Interviewer: The target is the tape measure protein from Acinetobacter: FTHNATRTDQAQSAMDSLSKSMAKGKIDADAWISIVTGADNVIADMAKTTGKSEAEIRKLGAEGKASLSDLIKTLIATRDENEKLANNMENSVADGFT

The starting antibody Fv, numbered sequentially along each chain, is: VH: QVQLQQSGAELVRPGTSVKISCKASGYTFTKYVIGWVKQRPGHGLEWIGDIYLGFRMVNYNEKFKGKATLTADTSSSTAYMQLSSLTSEDSAVYFCATENYGRIYWGQGTTLTVSS VL: DIQMTQSSSSFSVSLGDRTTITCKASEDIYNYLAWFQQKPGNAPRLLISGASNLQTGVPSRFSGSGSGKDYTLSITSLQTEDVATYYCQQRYIDPYTFGGGTKLEIK

The two are predicted to dock like this:
């Protein structure tokens, strides 16, 4: 929605939001918006992973009720389709997250 | 197809450390998350933590921080859990498990006995 | 942490009967609920994800339901191979806590 955002900026914002969500153990609505904006097909891929409809996933995400575990597992499984986000996340968290 | 093979049973003394292995085969190791679960008789199941191999990232249950350390060696497709400062409370069966697209594959379990 | 309570630790049931196993969360978990079956000496087996999503290869006599904090696993027409301990797990927020388990036995 920003007129001047680039795909790299969107991927960076998504990475920051996911890292913050991992620290909290949950995804809030603002983090969800950033993550799905910076990652291609995340909602469709989560539908495959969870068995929920895309409409339900959008609703849960907008309400801050998306599962962090399901999202991370989805992003791992679809790494090739979300390569920019996955690469930025890997570089950001590689050095000793515990 | 996907298989997780855990290391064998361990009998150890209190105050020592142990490292349990979980070797994956049958698919690309870095496309899976490896989770670890503790089971004691009468205490059910406890989630210990997940290691996210594609992101080189670990998420711990706070209860197990300082007790468990999760690592992996991608060249051997093996995940590890080290348990430190062992007490009788650590005597349990430990499972590794991996999940992709809602399917869960479990290791066979590793029995740890911490003998006084 | 979200506490998961299975109010019954064991049931004795007759073959062919319907039974239900309940699981209560200490706060809303938005249907992020899994059911596992475990037999002695084996690892757990995933039966149901998302509160009601039956896993491939699990017999249709198993079903899951519930919402909010209250969830159930139903087994219609109980078979001998259903003798096991059943655990719920919330998969909404870490730590991903399990219920205490419910053991089914045959009368």
């Amino acid at each position: 929605f920003t007129h001047n955002a680039t795909r790299t900026d969107q991927a960076q914002s998504a990475m920051d939001s996911l890292s913050k969500s991992m620290a909290k153990g949950k995804i809030d609505a603002d983090a969800w918006i950033s993550i799905v904006t910076g990652a291609d097909n995340v909602i469709a891929d989560m539908a495959k992973t969870t068995g929920k409809s895309e409409a339900e996933i959008r609703k849960l995400g907008a309400e801050g009720k998306a599962s962090l575990s399901d999202l991370i597992k989805t992003l791992i499984a679809t790494r090739d389709e979300n390569e920019k986000l996955a690469n930025n996340m890997e570089n950001s968290v590689a050095d000793g997250f515990t | 197809q996907v298989q997780l093979q855990q290391s064998g049973a361990e009998l150890v003394r209190p105050g020592t450390s142990v490292k349990i292995s979980c070797k994956a085969s049958g698919y690309t190791f870095t496309k899976y998350v490896i989770g670890w679960v503790k089971q004691r008789p009468g205490h059910g199941l406890e989630w210990i933590g997940d290691i996210y191999l594609g992101f080189r990232m670990v998420n711990y249950n706070e209860k197990f921080k300082g007790k468990a350390t999760l690592t992996a060696d991608t060249s051997s497709s093996t995940a590890y859990m080290q348990l430190s400062s062992l007490t009788s409370e650590d005597s349990a069966v430990y499972f590794c498990a991996t999940e992709n697209y809602g399917r869960i594959y479990w290791g066979q379990g590793t029995t740890l006995t911490v003998s006084s | 942490d979200i506490q998961m309570t299975q109010s019954s630790s064991s049931f004795s049931v007759s073959l062919g009967d319907r039974t239900t196993i309940t699981c209560k969360a200490s706060e809303d978990i938005y249907n992020y609920l899994a059911w596992f079956q475990q037999k002695p000496g084996n690892a757990p087996r995933l039966l149901i994800s998302g509160a009601s999503n039956l896993q491939t290869g699990v017999p249709s006599r198993f079903s899951g339901s519930g919402s909010g904090k209250d969830y159930t696993l139903s087994i219609t027409s109980l078979q001998t191979e259903d003798v096991a301990t059943y655990y719920c797990q919330q998969r909404y927020i870490d730590p991903y806590t399990f219920g205490g388990g419910t053991k089914l036995e045959i009368k």

Designer: Every structure and outcome here is a computed prediction, with no measurement behind it.

Interviewer: The first step pairs VL Y32→G with VL D94→P. If I drop this variant, do I miss a better binder?

Designer: No, predicted binding declines sharply. In the starting design, VL Y32 rests against target K52, L60, A66 and S67 and hydrogen-bonds to the target backbone, while VL D94 only grazes target G25. The variant has no reliable placement. Losing the ring is a plausible cause, though proline could also distort CDR-L3.

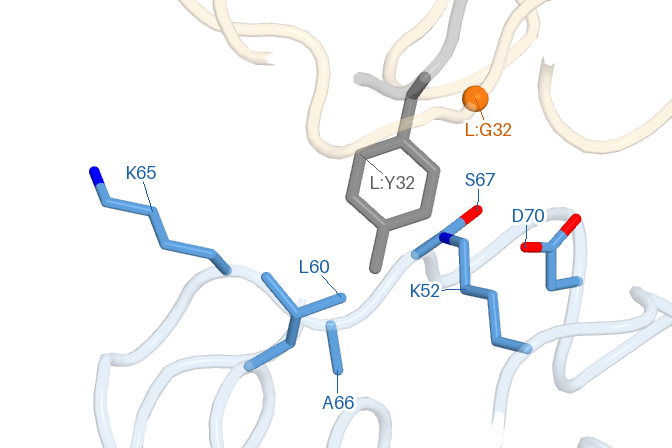
VL Y32→G near target K52, L60 and K65 to S67, with the old side chain gray, the new residue orange and the target blue. Here and below, any dashes link polar atoms that lie close in one sampled model; only those that persist from model to model count as bonds in the text.

Interviewer: How would VH Y52→L with VL S49→T change the interaction?

Designer: It likely wouldn't change predicted binding, so the starting design remains our reference, the best so far. In CDR-H2, leucine keeps tyrosine's contact with target I72 but gives up target I76. A smaller hydrophobic group apparently suffices here. VL position 49, in the framework, makes no consistent contact with either side chain.

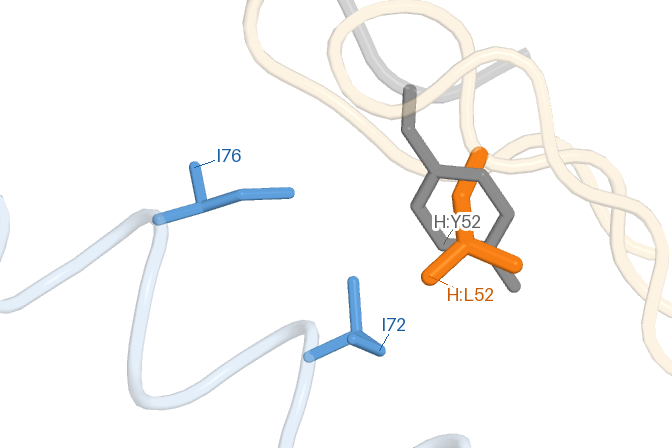
VH Y52→L beside target I72 and I76.

Interviewer: Is VH Y52→L with VH E99→Y better than the reference, worse or the same?

Designer: Far worse, by prediction. VH E99 in CDR-H3 forms a salt bridge with target K73, which neutral tyrosine cannot replace, and the variant finds no convincing way to sit on the target. Since the leucine is tolerated in the previous step, suspicion falls on exchanging the acid for a bulky ring.

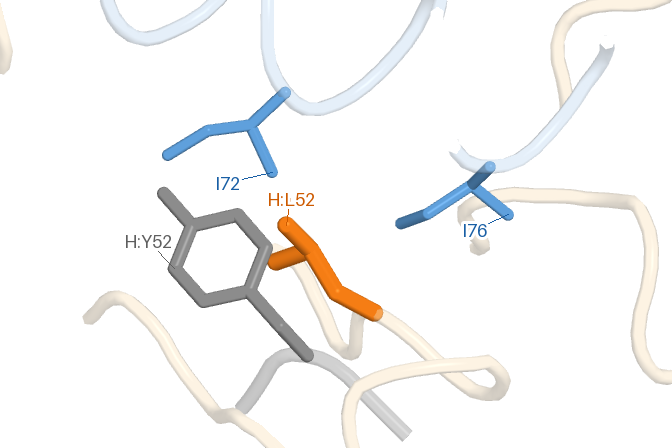
VH Y52→L, one of this pair, with target I72 and I76.

Interviewer: Is VH Y52→D with VL R91→L predicted to improve on the reference?

Designer: No, it is a large step backward, and the binding geometry becomes uncertain. Aspartate puts a charge where VH Y52 meets the hydrophobic target I72 and I76. Leucine removes a positive charge near target K73, but might disturb the hydrogen bond from VL R91's backbone to target S67. Either substitution could be responsible.

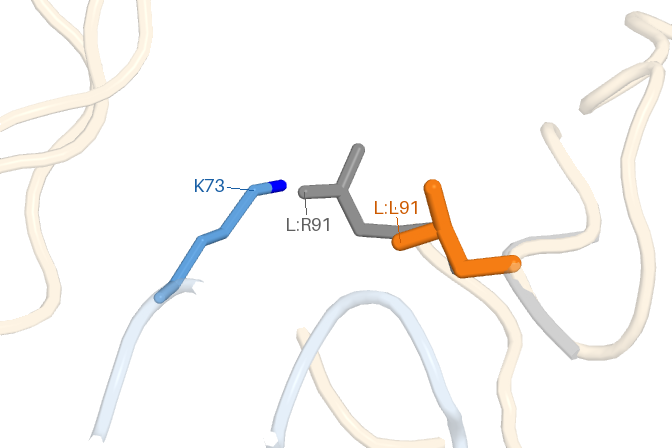
VL R91→L near target K73, with the variant overlaid on the earlier pose.

Interviewer: Would leaving out VH R56→V mean missing a better binder?

Designer: No, it is expected to bind about the same. The arginine only brushes target E90, and the valine only brushes target V93. This CDR-H2 side chain seems to contribute little here.

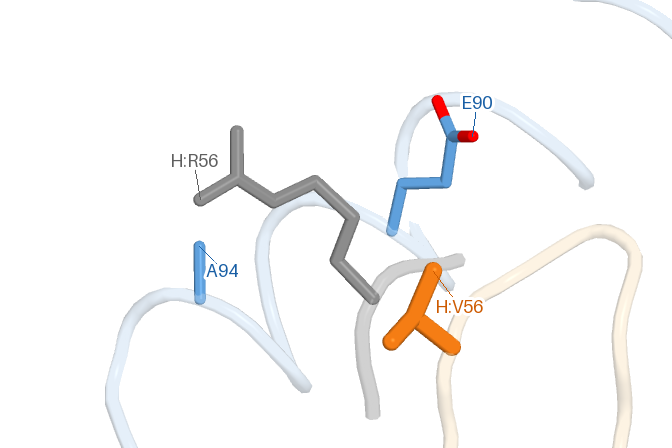
VH R56→V with target E90 and A94.

Interviewer: What would VH V58→I with VL Y32→W do to the interaction?

Designer: They would greatly strengthen it in the model, and this pair becomes the reference. In CDR-L1, tryptophan keeps tyrosine's packing partners and adds target M46, T50 and D70. It retains the hydrogen bond to target K65's backbone, though the one to target S67 goes. VH position 58 stays peripheral, while VH M57 gains contact with target L18 and VL Y92 with target A66. The broader ring probably covers this patch more fully, but the step doesn't separate the two substitutions.

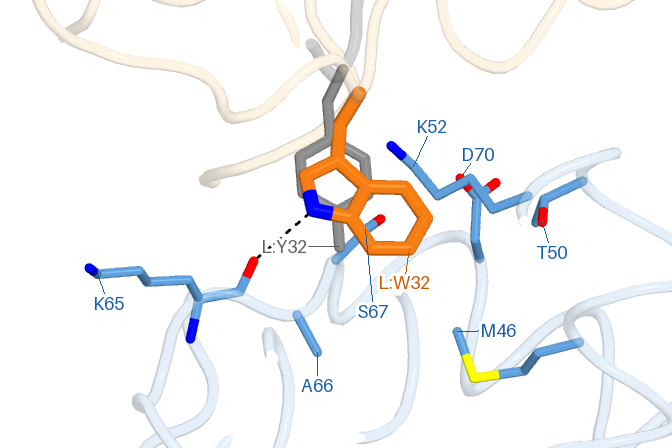
VL Y32→W among target M46, T50, K52, K65 to S67 and D70.

Interviewer: Is VL Y92→F better, worse or the same against that reference?

Designer: The same, as predicted binding goes. Both rings lie against target K65 and A66, suggesting that this CDR-L3 hydroxyl is dispensable. An added contact between VH Y101 and target T78 brings no evident benefit, and the tyrosine stays.

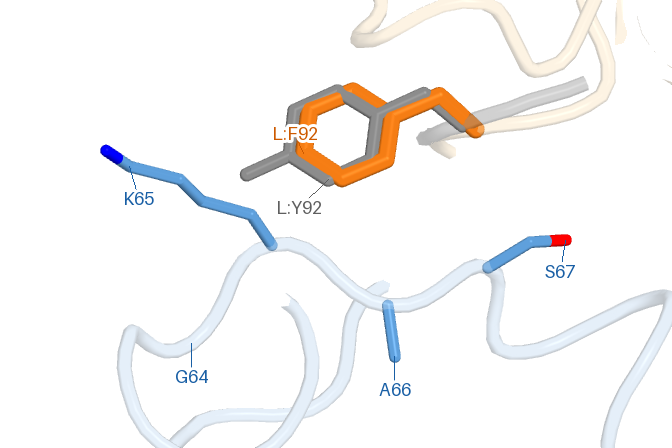
VL Y92→F alongside target G64 to S67.

Interviewer: Is VH M57→P with VL Y96→R an improvement?

Designer: No, a major predicted setback. VH M57 nestles among target M15, L18, M22 and M89, and VL Y96 leans on target S69. Neither replacement keeps a stable contact. The binder shifts, separating VH Y52 from target M22 and VH F55 from target L75. Proline lacks methionine's flexible hydrophobic reach and constrains the backbone, which could explain this, although the arginine may contribute.

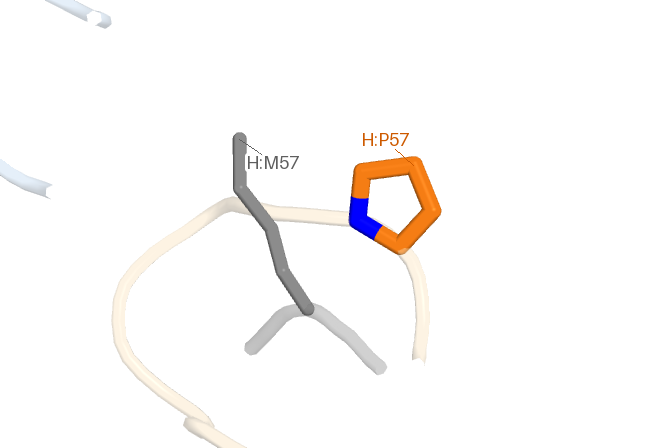
VH M57→P, with the earlier binder overlaid on the variant's pose and no target residue near enough to draw.

Interviewer: Suppose I drop VH E99→N with VL Y96→G. Do I lose a better binder?

Designer: No, modelled binding declines. Asparagine still touches target K73 but cannot form the salt bridge, and glycine gives up the contact with target S69. VH M57 also loses target L18. Removing the acid ends a possible repulsion from target D70, but that apparently doesn't repay the combined losses.

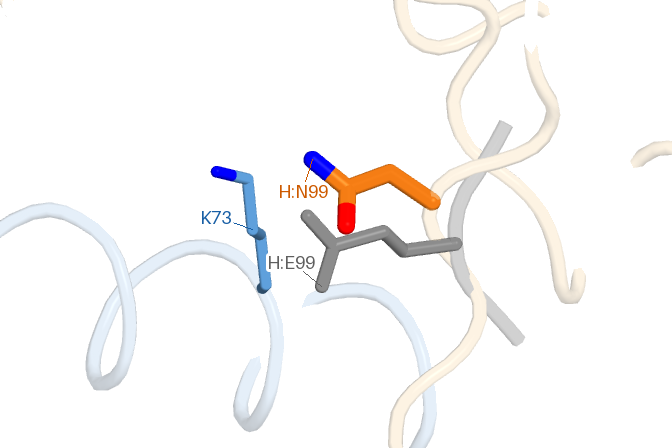
VH E99→N beside target K73.

Interviewer: How would VH Y101→L change the interaction?

Designer: It is predicted to strengthen it, so the leucine joins the reference. Both CDR-H3 side chains contact target A77, but leucine loses tyrosine's hydrogen bond to that backbone, and VH M57 loses target L18. The contacts don't explain the gain. A compact aliphatic group may simply suit the surface around a small alanine.

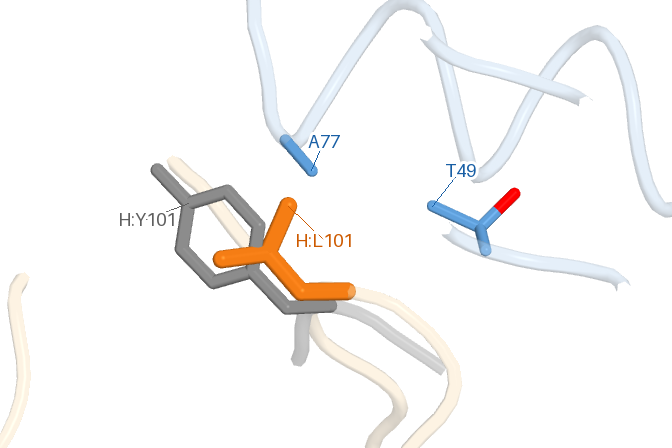
VH Y101→L with target T49 and A77.

Interviewer: On this background, is VL Y92→F better, worse or the same?

Designer: Again the prediction is about the same, and the ring still meets target K65 and A66. Elsewhere, VH F55 trades target L18 for target A86, VH A72 gains a backbone hydrogen bond with target T98, and VL S49 loses its bond to target T50. The reference stands.

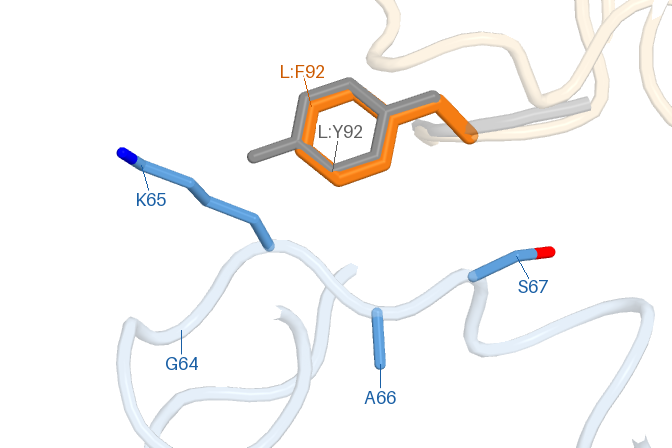
VL Y92→F next to target G64, K65, A66 and S67.

Interviewer: Does VH Y52→R with VH R56→K improve on the reference?

Designer: No, it is computed to be much worse. VH Y52 sits against target M22, I72 and I76. The variant binds in a different arrangement, with the new arginine pairing with target E54, close to target R58, and the lysine making no lasting contact. A charged group probably suits the original hydrophobic patch poorly, though both substitutions are in play. A new salt bridge means little if the rest of the interface is displaced.

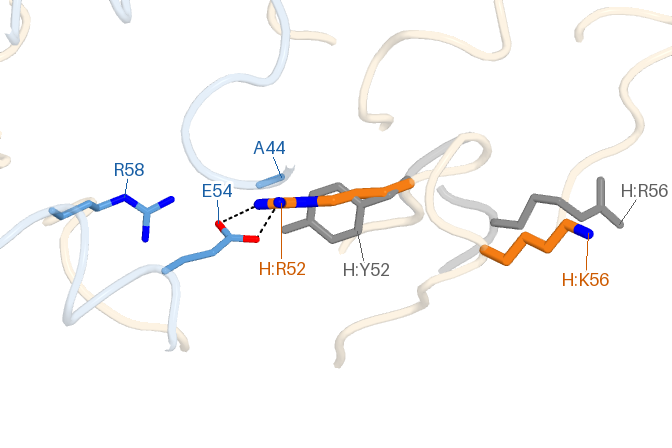
VH Y52→R and VH R56→K with target A44, E54 and R58, the earlier binder overlaid on the variant's pose.

Interviewer: If I set aside VH G54→D with VL Y96→R, am I missing a better binder?

Designer: No, expected binding is about the same, so neither is kept. The new aspartate forms a salt bridge with target R79, and VH D50 gains one with target K73. The arginine hydrogen-bonds to target S69 but brings positive charge near target K73. Repulsion and the cost of stripping water from charges may cancel the gains. Arginine being tolerated here also points toward VH M57→P as the trouble in its earlier pairing.

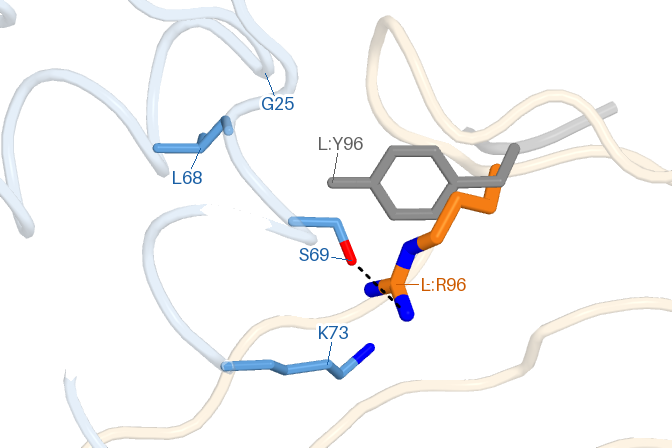
VL Y96→R near target G25, L68, S69 and K73.

Interviewer: How would VH L101→V with VL Y96→F affect the interaction?

Designer: It likely wouldn't change modelled binding, and the reference stays. Phenylalanine keeps target S69 and adds target L68, while VL R91 and VL Y92 gain backbone hydrogen bonds with those two residues. However, the shorter valine scarcely reaches target A77, and VL S49 loses its bond to target T50. Gains and losses may offset each other.

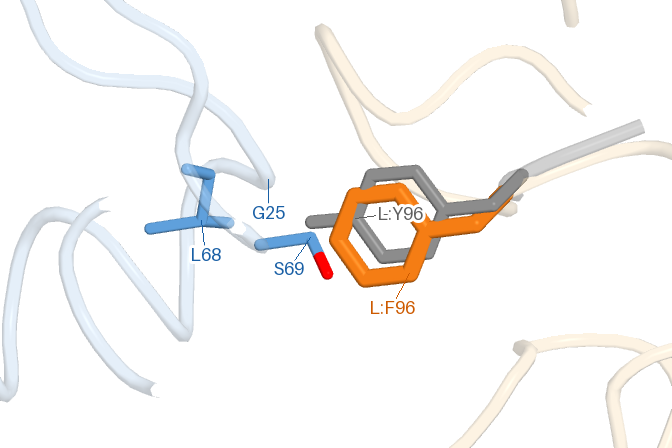
VL Y96→F with target G25, L68 and S69.

Interviewer: Is VH Y52→F with VH F55→N better, worse or the same?

Designer: Far worse in the prediction, with no trustworthy bound arrangement. VH F55 normally lies among target L18, I72, L75, I76 and M89, a hydrophobic cluster that small, polar asparagine should fill poorly. That seems a likelier cause than removing VH Y52's hydroxyl, but neither substitution appears alone.

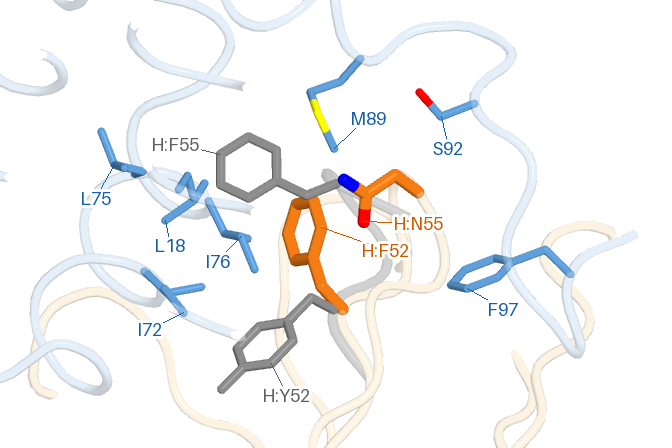
VH F55→N and VH Y52→F overlaid on the earlier pose, near target L18, I72, L75, I76 and M89.

Interviewer: Is VH Y32→G with VL Y96→F predicted to be an improvement?

Designer: Yes, and both enter the reference. Phenylalanine again reaches target L68 as well as target S69, and VL R91 again gains a backbone hydrogen bond with the latter. Target K73 acquires a salt bridge from VH D50 and contact with VH Y52. VH position 32, in CDR-H1, only skims target I76 before and after, so any effect of glycine is probably indirect. Since the phenylalanine gives no net gain alongside VH L101→V, the credit belongs to this pair.

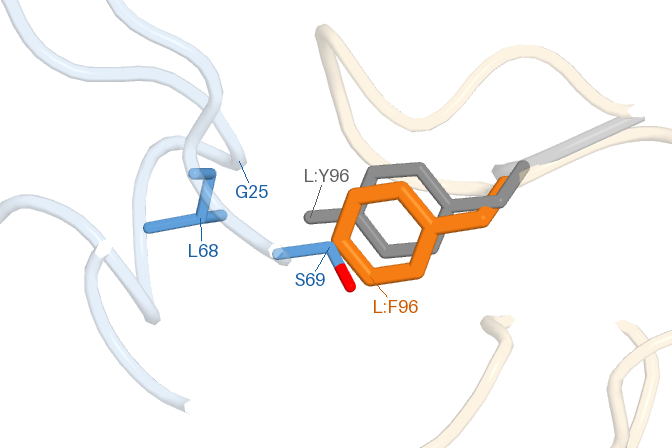
VL Y96→F beside target G25, L68 and S69.

Interviewer: Would dropping VH Y52→S with VL Y30→S cost me a better binder?

Designer: No, predicted binding falls. VH Y52 contacts target M22, I72, K73 and I76, whereas serine makes only glancing contacts. At VL position 30, serine preserves the backbone hydrogen bond to target K52 and the contact with target L60, but loses target K65. Two small side chains presumably cover too little surface, despite new contacts from VH F55 to target M89 and VL Y92 to target G64.

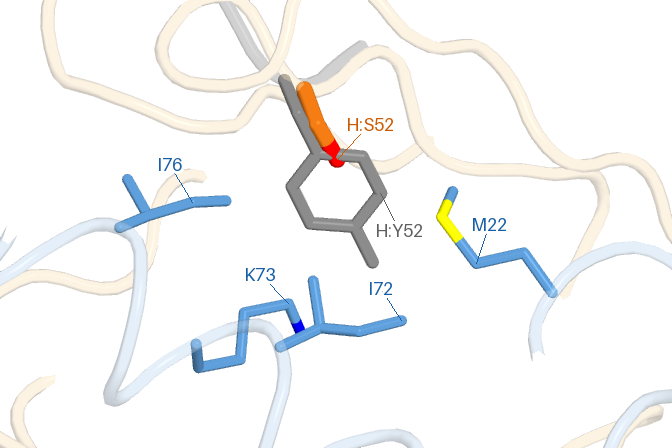
VH Y52→S with target M22, I72, K73 and I76.

Interviewer: How would VL W32→E with VL Y92→D change the interaction?

Designer: They would severely weaken it in the model, leaving no dependable placement. Acids might look complementary to target K52 and K65, but the existing rings lie against those lysines and their neighbours. The pair removes that broad surface and could put negative charge beside target D70. I infer that this patch favors aromatic packing over simple charge matching.

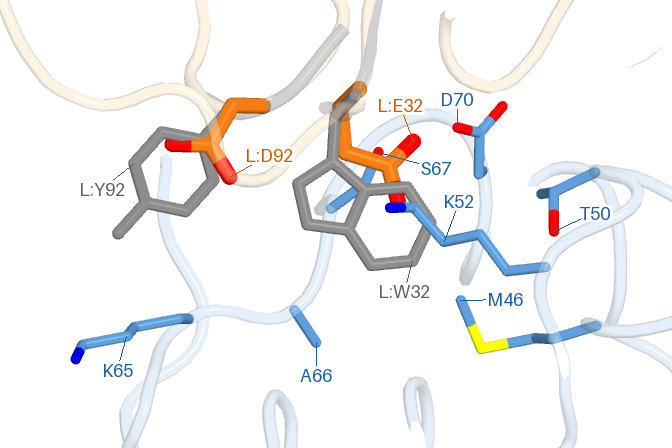
VL W32→E and VL Y92→D overlaid on the earlier pose, near target M46, T50, K52, K65 and D70.

Interviewer: Which design comes out best overall?

Designer: The one carrying VH Y32→G, V58→I and Y101→L with VL Y32→W and Y96→F. It is predicted to bind far better than the start, with a confidently modelled interface. Its sequence is: VH: QVQLQQSGAELVRPGTSVKISCKASGYTFTKGVIGWVKQRPGHGLEWIGDIYLGFRMINYNEKFKGKATLTADTSSSTAYMQLSSLTSEDSAVYFCATENLGRIYWGQGTTLTVSS VL: DIQMTQSSSSFSVSLGDRTTITCKASEDIYNWLAWFQQKPGNAPRLLISGASNLQTGVPSRFSGSGSGKDYTLSITSLQTEDVATYYCQQRYIDPFTFGGGTKLEIK

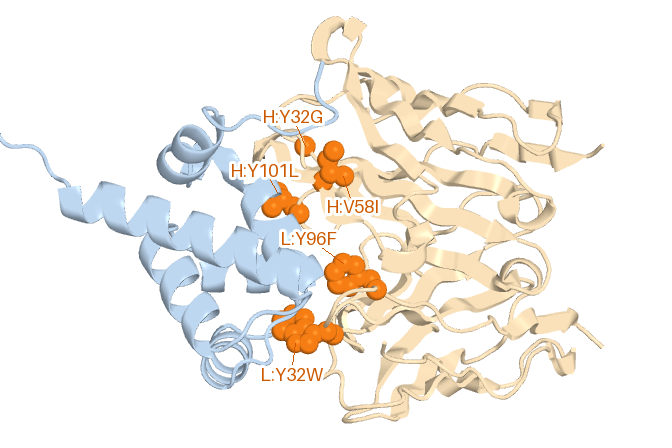
The whole final complex, with the target pale blue, the binder pale orange and side chains that differ from the start as orange spheres.

Interviewer: What does this target want from a binder?

Designer: The predictions favor broad hydrophobic coverage with a few well-placed charges. On VL, they favor a large aromatic at position 32, where tryptophan spans target M46, T50, K52, L60 and A66, flanked by rings at VL positions 30 and 92. Tyrosine and phenylalanine serve equally at the latter. VL F96 meets target L68 and S69, though its benefit appears only together with VH G32.

On VH, they favor hydrophobic side chains at positions 52, 55 and 57, facing the target helices that carry L18, M22, I72, L75, I76 and M89. They prefer leucine to tyrosine at VH position 101, beside target A77. They also favor keeping the acid at VH E99, which joins VH D50 in pairing with target K73, while VH K31 pairs with target D80.

The warnings all come from paired substitutions, so they are less certain for any one position. The predictions disfavor glycine or an acid at VL position 32, charged or very small residues at VH position 52, a small polar residue at VH position 55, proline at VH position 57, and loss of the VH E99 charge. Extra salt bridges or hydrogen bonds don't by themselves guarantee better predicted binding.